The target is a DUF3846 domain-containing protein from Burkholderia.

Target sequence: MVEVVRVNAQRETLALEGLTEFEILRALQNAVGGYIQVLRLRDGSIMVANEDGDIRNLPYNALASGLAGDQIVGDVVVMSDAEMRKYMGD

Starting nanobody, numbered sequentially along the chain: QVQLAESGGGLVQPGGSLRLSCSASGGSFVFYTMGWYRQAPGKQRELVASIGGSNVGRTNYADSVKGRFTISRDNVEKRVYLEMNNLKPEDTAVYYCNADLVDSDYWGQGTQVTVSS

A model of the two together, with the target as the first chain:
Amino acid sequence: MVEVVRVNAQRETLALEGLTEFEILRALQNAVGGYIQVLRLRDGSIMVANEDGDIRNLPYNALASGLAGDQIVGDVVVMSDAEMRKYMGD
Amino acid sequence: QVQLAESGGGLVQPGGSLRLSCSASGGSFVFYTMGWYRQAPGKQRELVASIGGSNVGRTNYADSVKGRFTISRDNVEKRVYLEMNNLKPEDTAVYYCNADLVDSDYWGQGTQVTVSS
């Protein structure tokens, strides 16, 4: 399940099925509020985060930081490796 | 699967220019970090330049090519370019296109660049 993990710890499903690659890019960018970077998590899943989060002074995301084992700011998207391959790699 | 094909290599005099092109097929190109690497005989492959995906990718250059080489990409045509100016004999190498998403990467077969007087 592709999820948006908000700074306020809310988790929301992000629907990507049936979208084109540019629509998926737009959906990911809208979810994180800007340009994206992709991080591999220890469990093999991935996190999509704002690549300019520190420069833009985005707020600390405690839940996302716990998942990543590193400081993460702003809203992020989390998905499995299979979902990454489906929506972003394939 | 992503498949990559380089073109634009050749023989050029010192001080000359070349433009390398890499075409990509398969995969969702917009999400890949694209790069150019080079390998001279007897040396290890080294990063020359990289450009992140999305609308405006962040660029990174090896110190030896800064100011002379420019990487760019066209997400519609699924191409990445390396504009090489003021070429020097030490730029002689096989140049490889690379596409990377997280820990998955793909390589082209390479194009030879030879800078010789």

All structures here were computed, and every statement about binding rests on a prediction of the interface rather than a measurement.

## D103E

The first mutant, D103E in the nanobody's CDR3, scored level with the starting design. D103 had formed a salt bridge with R40, on a strand of the target. Glutamate kept the charge but, being one methylene longer, only grazed that arginine. Next door, the backbone of binder V102 picked up a hydrogen bond to R40, while binder V30 lost contact with target L25. The new bond may have made up for the salt bridge. The starting design remained the parent.

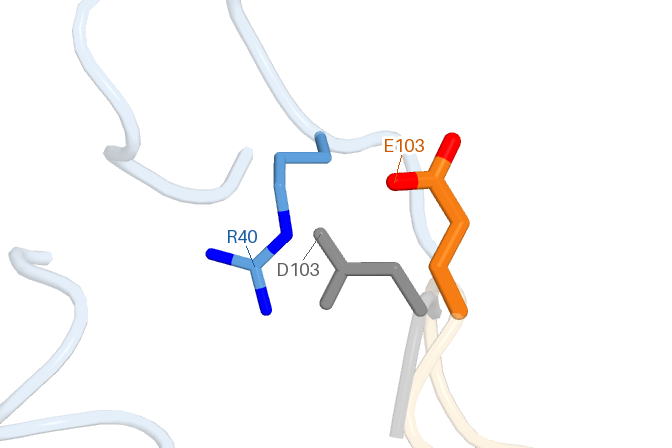
D103E beside target R40, with the old side chain in gray, the new one in orange and the target's residues in blue. These views use one predicted model apiece and draw its polar contacts as dashes; only those that persist from model to model count as bonds in the text.

## L101Y

L101Y, also in CDR3, was predicted to bind worse than the parent. The leucine had rested against M84 and M88 on the target's C-terminal helix, a natural pairing of flexible, nonpolar side chains. The tyrosine could not be placed with confidence, so its contacts offer no explanation. A rigid ring with a hydroxyl may simply be too much for that space. L101 was kept.

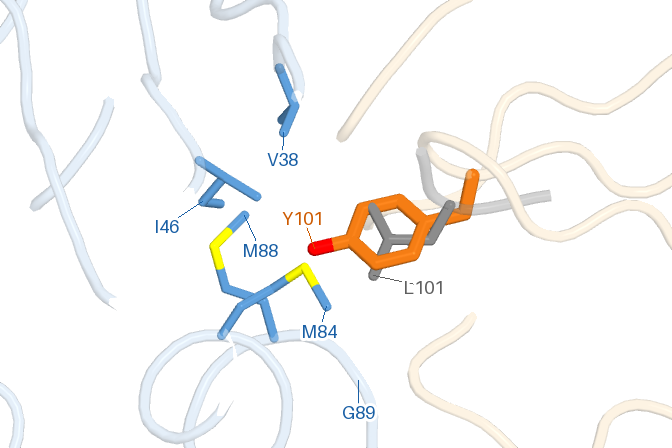
L101Y with target V38, I46, M84, M88 and G89.

## D103Q

D103Q left predicted binding essentially unchanged. The neutral amide gave up the salt bridge to target R40 and found no lasting partner of its own. As with glutamate, the binder's V102 backbone gained a hydrogen bond to R40, and its V30 slipped off target L25. Taken together, the two mutants suggest that the charge at 103 is dispensable, at least when the neighboring backbone can engage the arginine. The aspartate stayed.

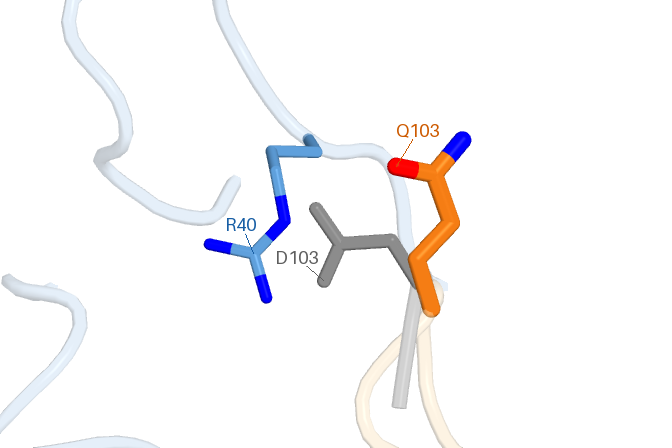
D103Q near target R40.

## S28Y

In CDR1, S28Y scored about the same as the parent. The serine had touched only M88 of the target. The tyrosine kept that contact and extended to E21 and Y87, spanning two target helices, but its side chain made no hydrogen bond. Covering more surface was evidently not enough here, and the mutation was not carried forward.

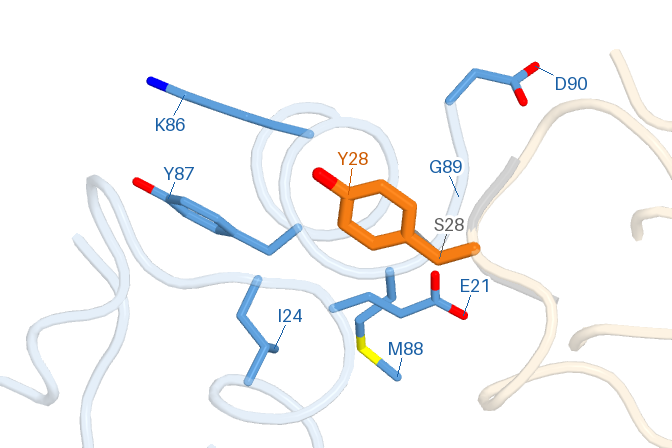
S28Y with target E21, I24 and the stretch from K86 to D90.

## V102R

V102R was computed to be strongly unfavorable. This CDR3 valine had lain against V38 and R40 on the target's strand, and the model gave no reliable position for its replacement. The likely trouble is both size and charge: a compact hydrophobic group became a long cation right beside a target arginine. That remains an inference, since there were no dependable new contacts to inspect. The parent kept V102.

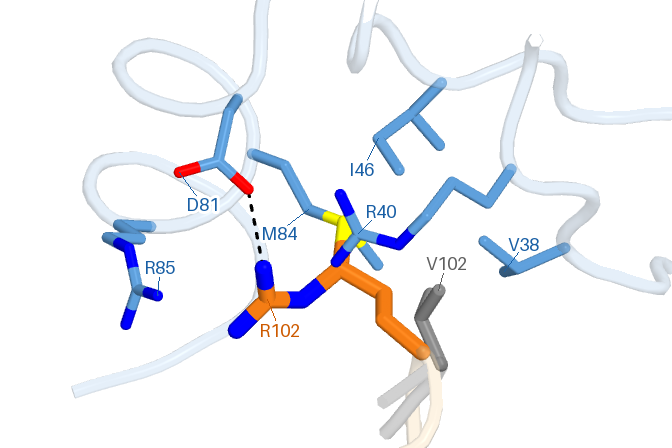
V102R with target V38, R40, I46, D81, M84 and R85.

## L101V

The L101V mutant was a poorer predicted binder than the parent. Valine is still hydrophobic, but it is shorter and branches closer to the backbone, so it may not reach target M84 and M88 as leucine did. Its placement, like that of the tyrosine, was uncertain. With a larger and a smaller residue both scoring lower, the site seems sensitive to shape as well as hydrophobicity. Leucine was retained.

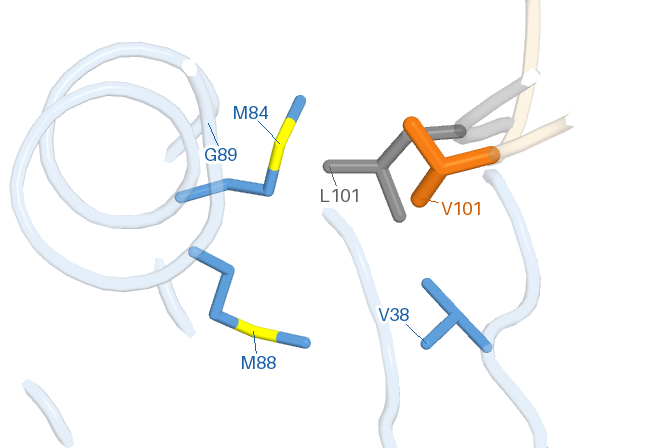
L101V with target V38, M84, M88 and G89.

## S54N

S54N, in CDR2, was predicted to stabilize the complex. The serine had only brushed target L25, Q29 and Y35. The longer asparagine settled against target I36 and hydrogen-bonded to its backbone. An exposed strand edge offers main-chain polar groups, and a small amide is well suited to pairing with them. That bond probably outweighed the loss of contact between binder V30 and target L25. This mutant became the parent.

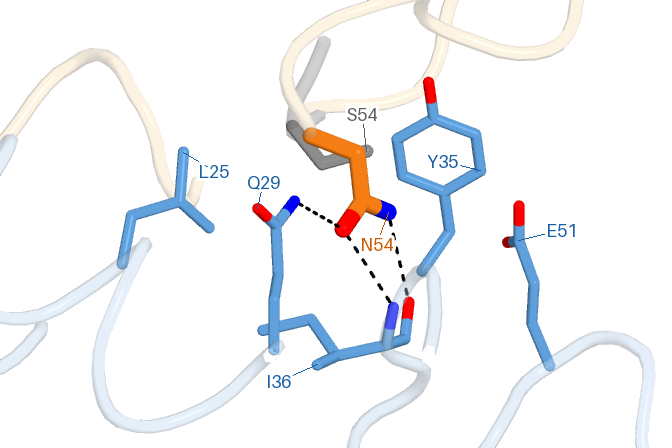
S54N with target L25, Q29, Y35, I36 and E51.

## V30N

V30N in CDR1 scored far below the new parent. The valine had sat against E21 and F22 at the start of a target helix. Asparagine hydrogen-bonded to E21 through both side chain and backbone, but no longer touched F22.

The changes spread beyond that residue. Binder N75 also left F22, binder Y32 came away from target G89, and the main-chain hydrogen bond between binder S28 and G89 disappeared. Binder L101 did gain contact with target V38. The valine probably helps seat the whole loop, and new hydrogen bonds were a poor exchange for that. V30 was kept.

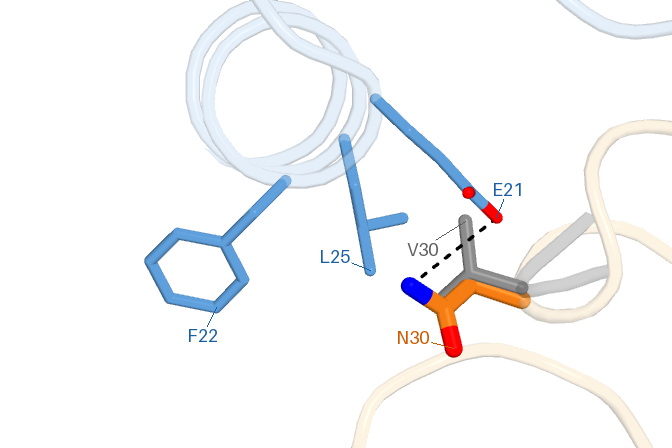
V30N with target E21, F22 and L25.

## N54M

N54M was predicted to destabilize the complex severely. The methionine gave up the asparagine's hydrogen bond to the backbone of target I36. In exchange it lay across target L25, I36 and V38, and its own backbone bonded to Q29. The neighboring binder residue, N55, took over bonding to the I36 backbone and also reached target E51, while binder V102 lost contact with target I46.

On paper this was a well-connected interface, and the contacts do not readily explain so large a drop. One possibility is that the long nonpolar side chain forced CDR2 into a less favorable arrangement. N54 stayed.

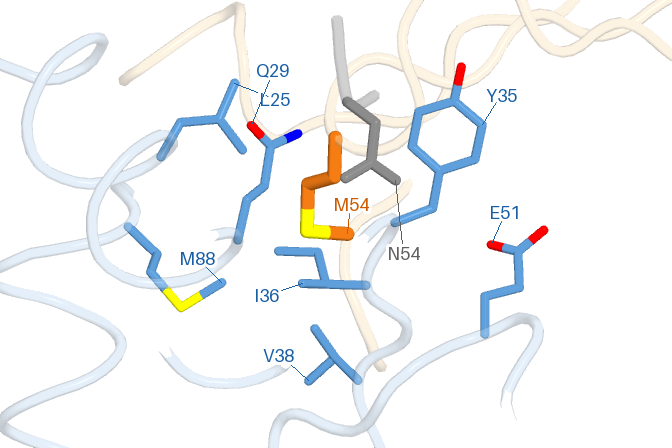
N54M with target L25, Q29, Y35, I36, V38, E51 and M88.

## R58S

R58S, further along CDR2, was computed to be unfavorable. The arginine had lain against target E51 and formed salt bridges with both E51 and D52, an acidic pair in a loop. Serine has neither the reach nor the charge for this, and it made no persistent contact with the target. Binder V102 also lost touch with target I46. The missing charge pairing is the simplest explanation, and R58 was retained.

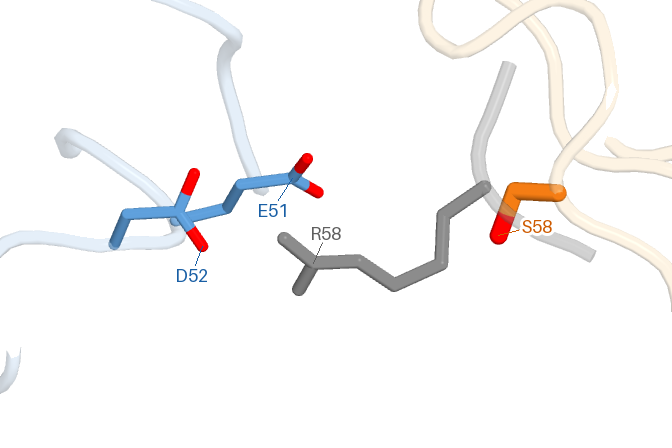
R58S beside target E51 and D52.

## S28K

With S28K, the nanobody became a better predicted binder. In this parent, the serine touched target E21 and M88 and shared a main-chain hydrogen bond with G89. Lysine lost that bond but kept both contacts, added Y87, and hydrogen-bonded to the backbone of target K86. Nearby, the backbone of binder F29 gained a bond to target E21, and binder V30 returned to target L25.

Tyrosine had reached the same trio of E21, Y87 and M88 without benefit, though in an earlier parent. The difference may therefore lie in the polar bond near the end of the target's helix, where backbone carbonyls tend to be free to accept a donor. The mutant, now S28K/S54N, became the parent.

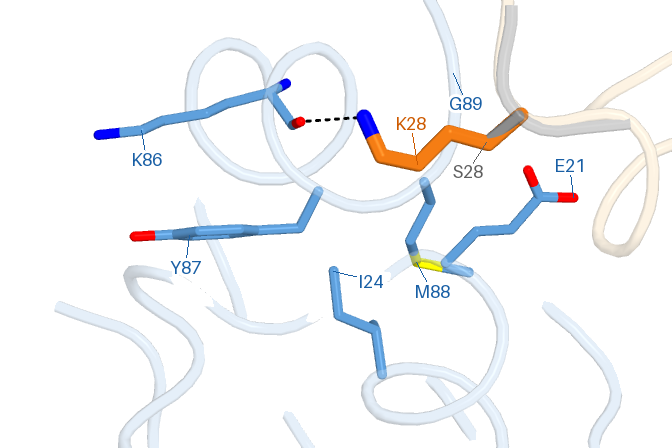
S28K with target E21, I24, K86, Y87, M88 and G89.

## F31L

F31L in CDR1 scored below the parent. The phenylalanine had filled a hydrophobic pocket lined by target I24, L25, L28, I36 and M88, where two helices and a strand meet. Leucine reached only L25 and M88.

The surrounding contacts shifted too. Binder F29 lost its backbone bond to target E21, and binder R58 no longer lay against E51. Binder N55 switched its hydrogen bond from target Q29 to E51, and N54 gained contact with target L25. The smaller side chain most likely left the pocket underfilled, so F31 was kept.

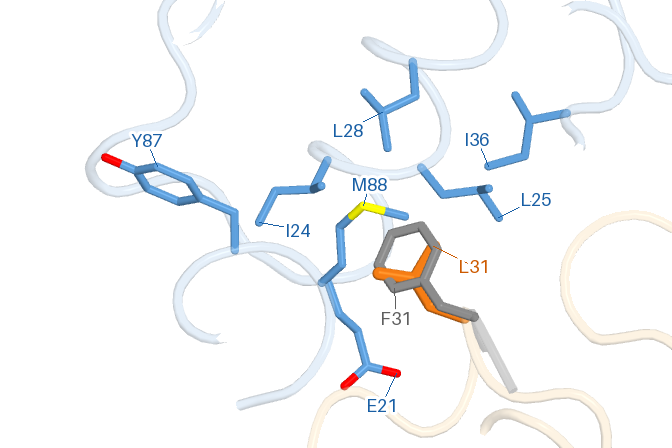
F31L with target E21, I24, L25, L28, I36, Y87 and M88.

## N54L

The N54L mutant was predicted to bind worse. By now the parent's asparagine was hydrogen-bonded to target Q29 as well as the I36 backbone, and it touched Y35. Leucine lay against target L25 and I36, with a bond to Q29 only through its backbone. In CDR1, K28 and Y32 gained bonds to the backbone at the target's C-terminus, but V30 lost target L25 and F31 lost I36.

Like methionine, leucine traded side-chain hydrogen bonding for hydrophobic contact and fared worse. This position appears to want a polar group despite its nonpolar neighbors. The asparagine was kept.

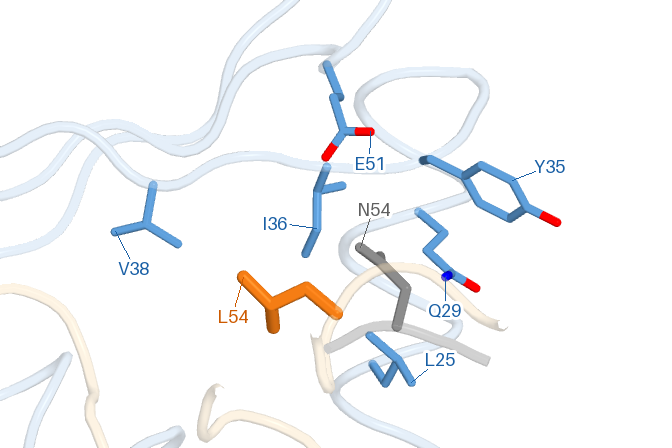
N54L with target L25, Q29, Y35, I36, V38 and E51.

## K28N

K28N was computed to be roughly neutral. Asparagine kept contact with target E21 and M88, added D90, and bonded to the backbone of Y87 where lysine had bonded to that of K86. It also paired main chain to main chain with target G89 and D90. Binder Y32 gained a bond to G89 and N55 touched target L25, whereas F31 lost target I36 and N54 lost Q29 and Y35.

Since a neutral amide did as well as lysine, hydrogen bonding to the end of this helix probably matters more than positive charge. With no clear gain, K28 stayed.

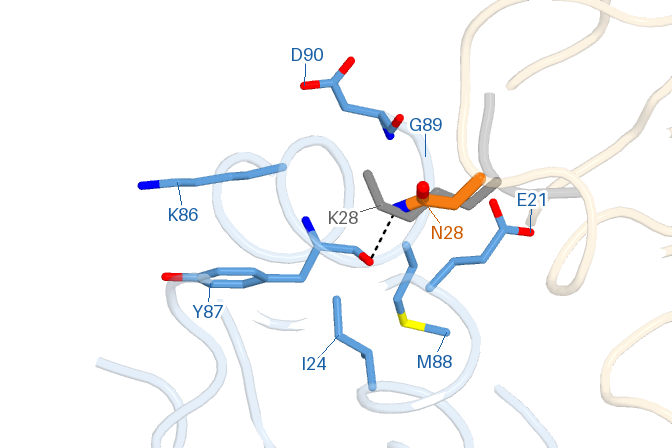
K28N with target E21, I24 and residues K86 through D90.

## S104Y

S104Y, in CDR3, scored above the parent. The serine had made no consistent contact with the target. Tyrosine reached the C-terminal helix, lying against target M84 and R85 and hydrogen-bonding to D81. That surface suits it: the ring can cover a methionine and the aliphatic stem of an arginine, while the hydroxyl can donate to a carboxylate.

Binder K28 and Y32 also gained hydrogen bonds to the backbones of target D90 and G89, respectively. The improvement plausibly came from extending the interface without giving up existing contacts. This mutant became the parent.

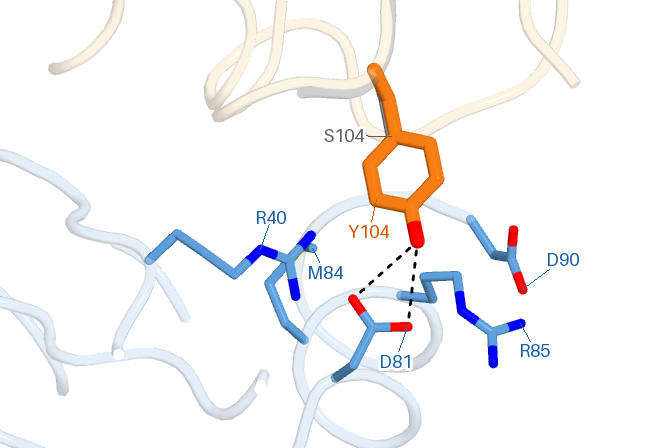
S104Y with target R40, D81, M84, R85 and D90.

## G27I

G27I in CDR1 made no appreciable difference to predicted binding. Glycine and isoleucine alike only skimmed target E21, G89 and D90, so the added side chain found little to hold. Elsewhere, binder K28 gained contact with target G89, and N54 with L25 and I36. Against that, binder N55 lost its bond to target Q29, V56 lost Y35, and V102 lost I46. These shifts apparently canceled out, and the glycine was kept.

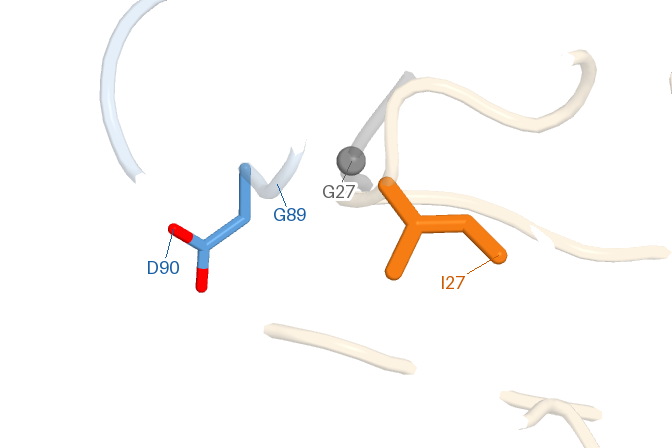
G27I near target G89 and D90.

## The final design and the target's preferences

The best design carried S28K/S54N/S104Y. It was a far better predicted binder than the starting nanobody, and its interface was modelled with confidence.

Final sequence: QVQLAESGGGLVQPGGSLRLSCSASGGKFVFYTMGWYRQAPGKQRELVASIGGNNVGRTNYADSVKGRFTISRDNVEKRVYLEMNNLKPEDTAVYYCNADLVDYDYWGQGTQVTVSS

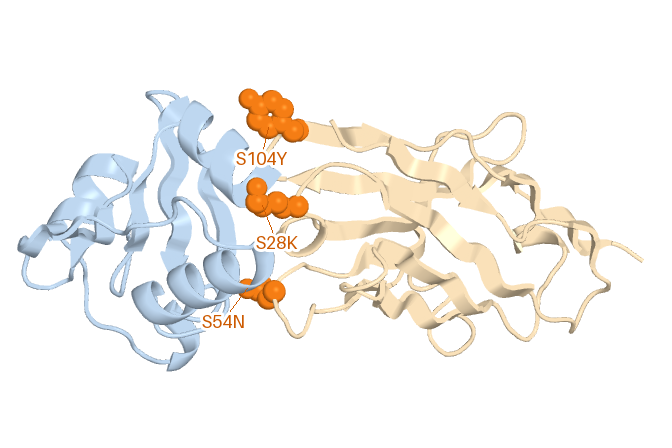
The whole final complex, with the target in pale blue, the binder in pale orange and the side chains that differ from the start as orange spheres.

The predictions favor a closely fitted hydrophobic center. On the binder, that means an aromatic F31 in the pocket formed by target I24, L25, L28, I36 and M88, and a nonpolar V30 against target F22 and L25. It also means L101 on the target's M84 and M88, and a compact V102 over its V38, R40 and I46.

Around that center, they favor polar side chains with specific partners. Binder 54 did best as asparagine, bonded to target Q29 and the I36 backbone, and binder 58 as arginine, facing target E51 and D52. At binder 28, lysine or asparagine can bond to the backbone at the end of the target's last helix, and tyrosine at 104 engages D81, M84 and R85 on that same helix. Binder positions 27 and 103 tolerated the replacements tried.

The predictions argue against shrinking F31, resizing L101, making V30 polar, placing an arginine at 102 beside target R40, stripping the charge from R58, or putting a hydrophobic side chain at 54. Extra contacts alone did not reliably help; the computed gains came where a small serine gave way to a side chain that could both rest against the target and hydrogen-bond to it.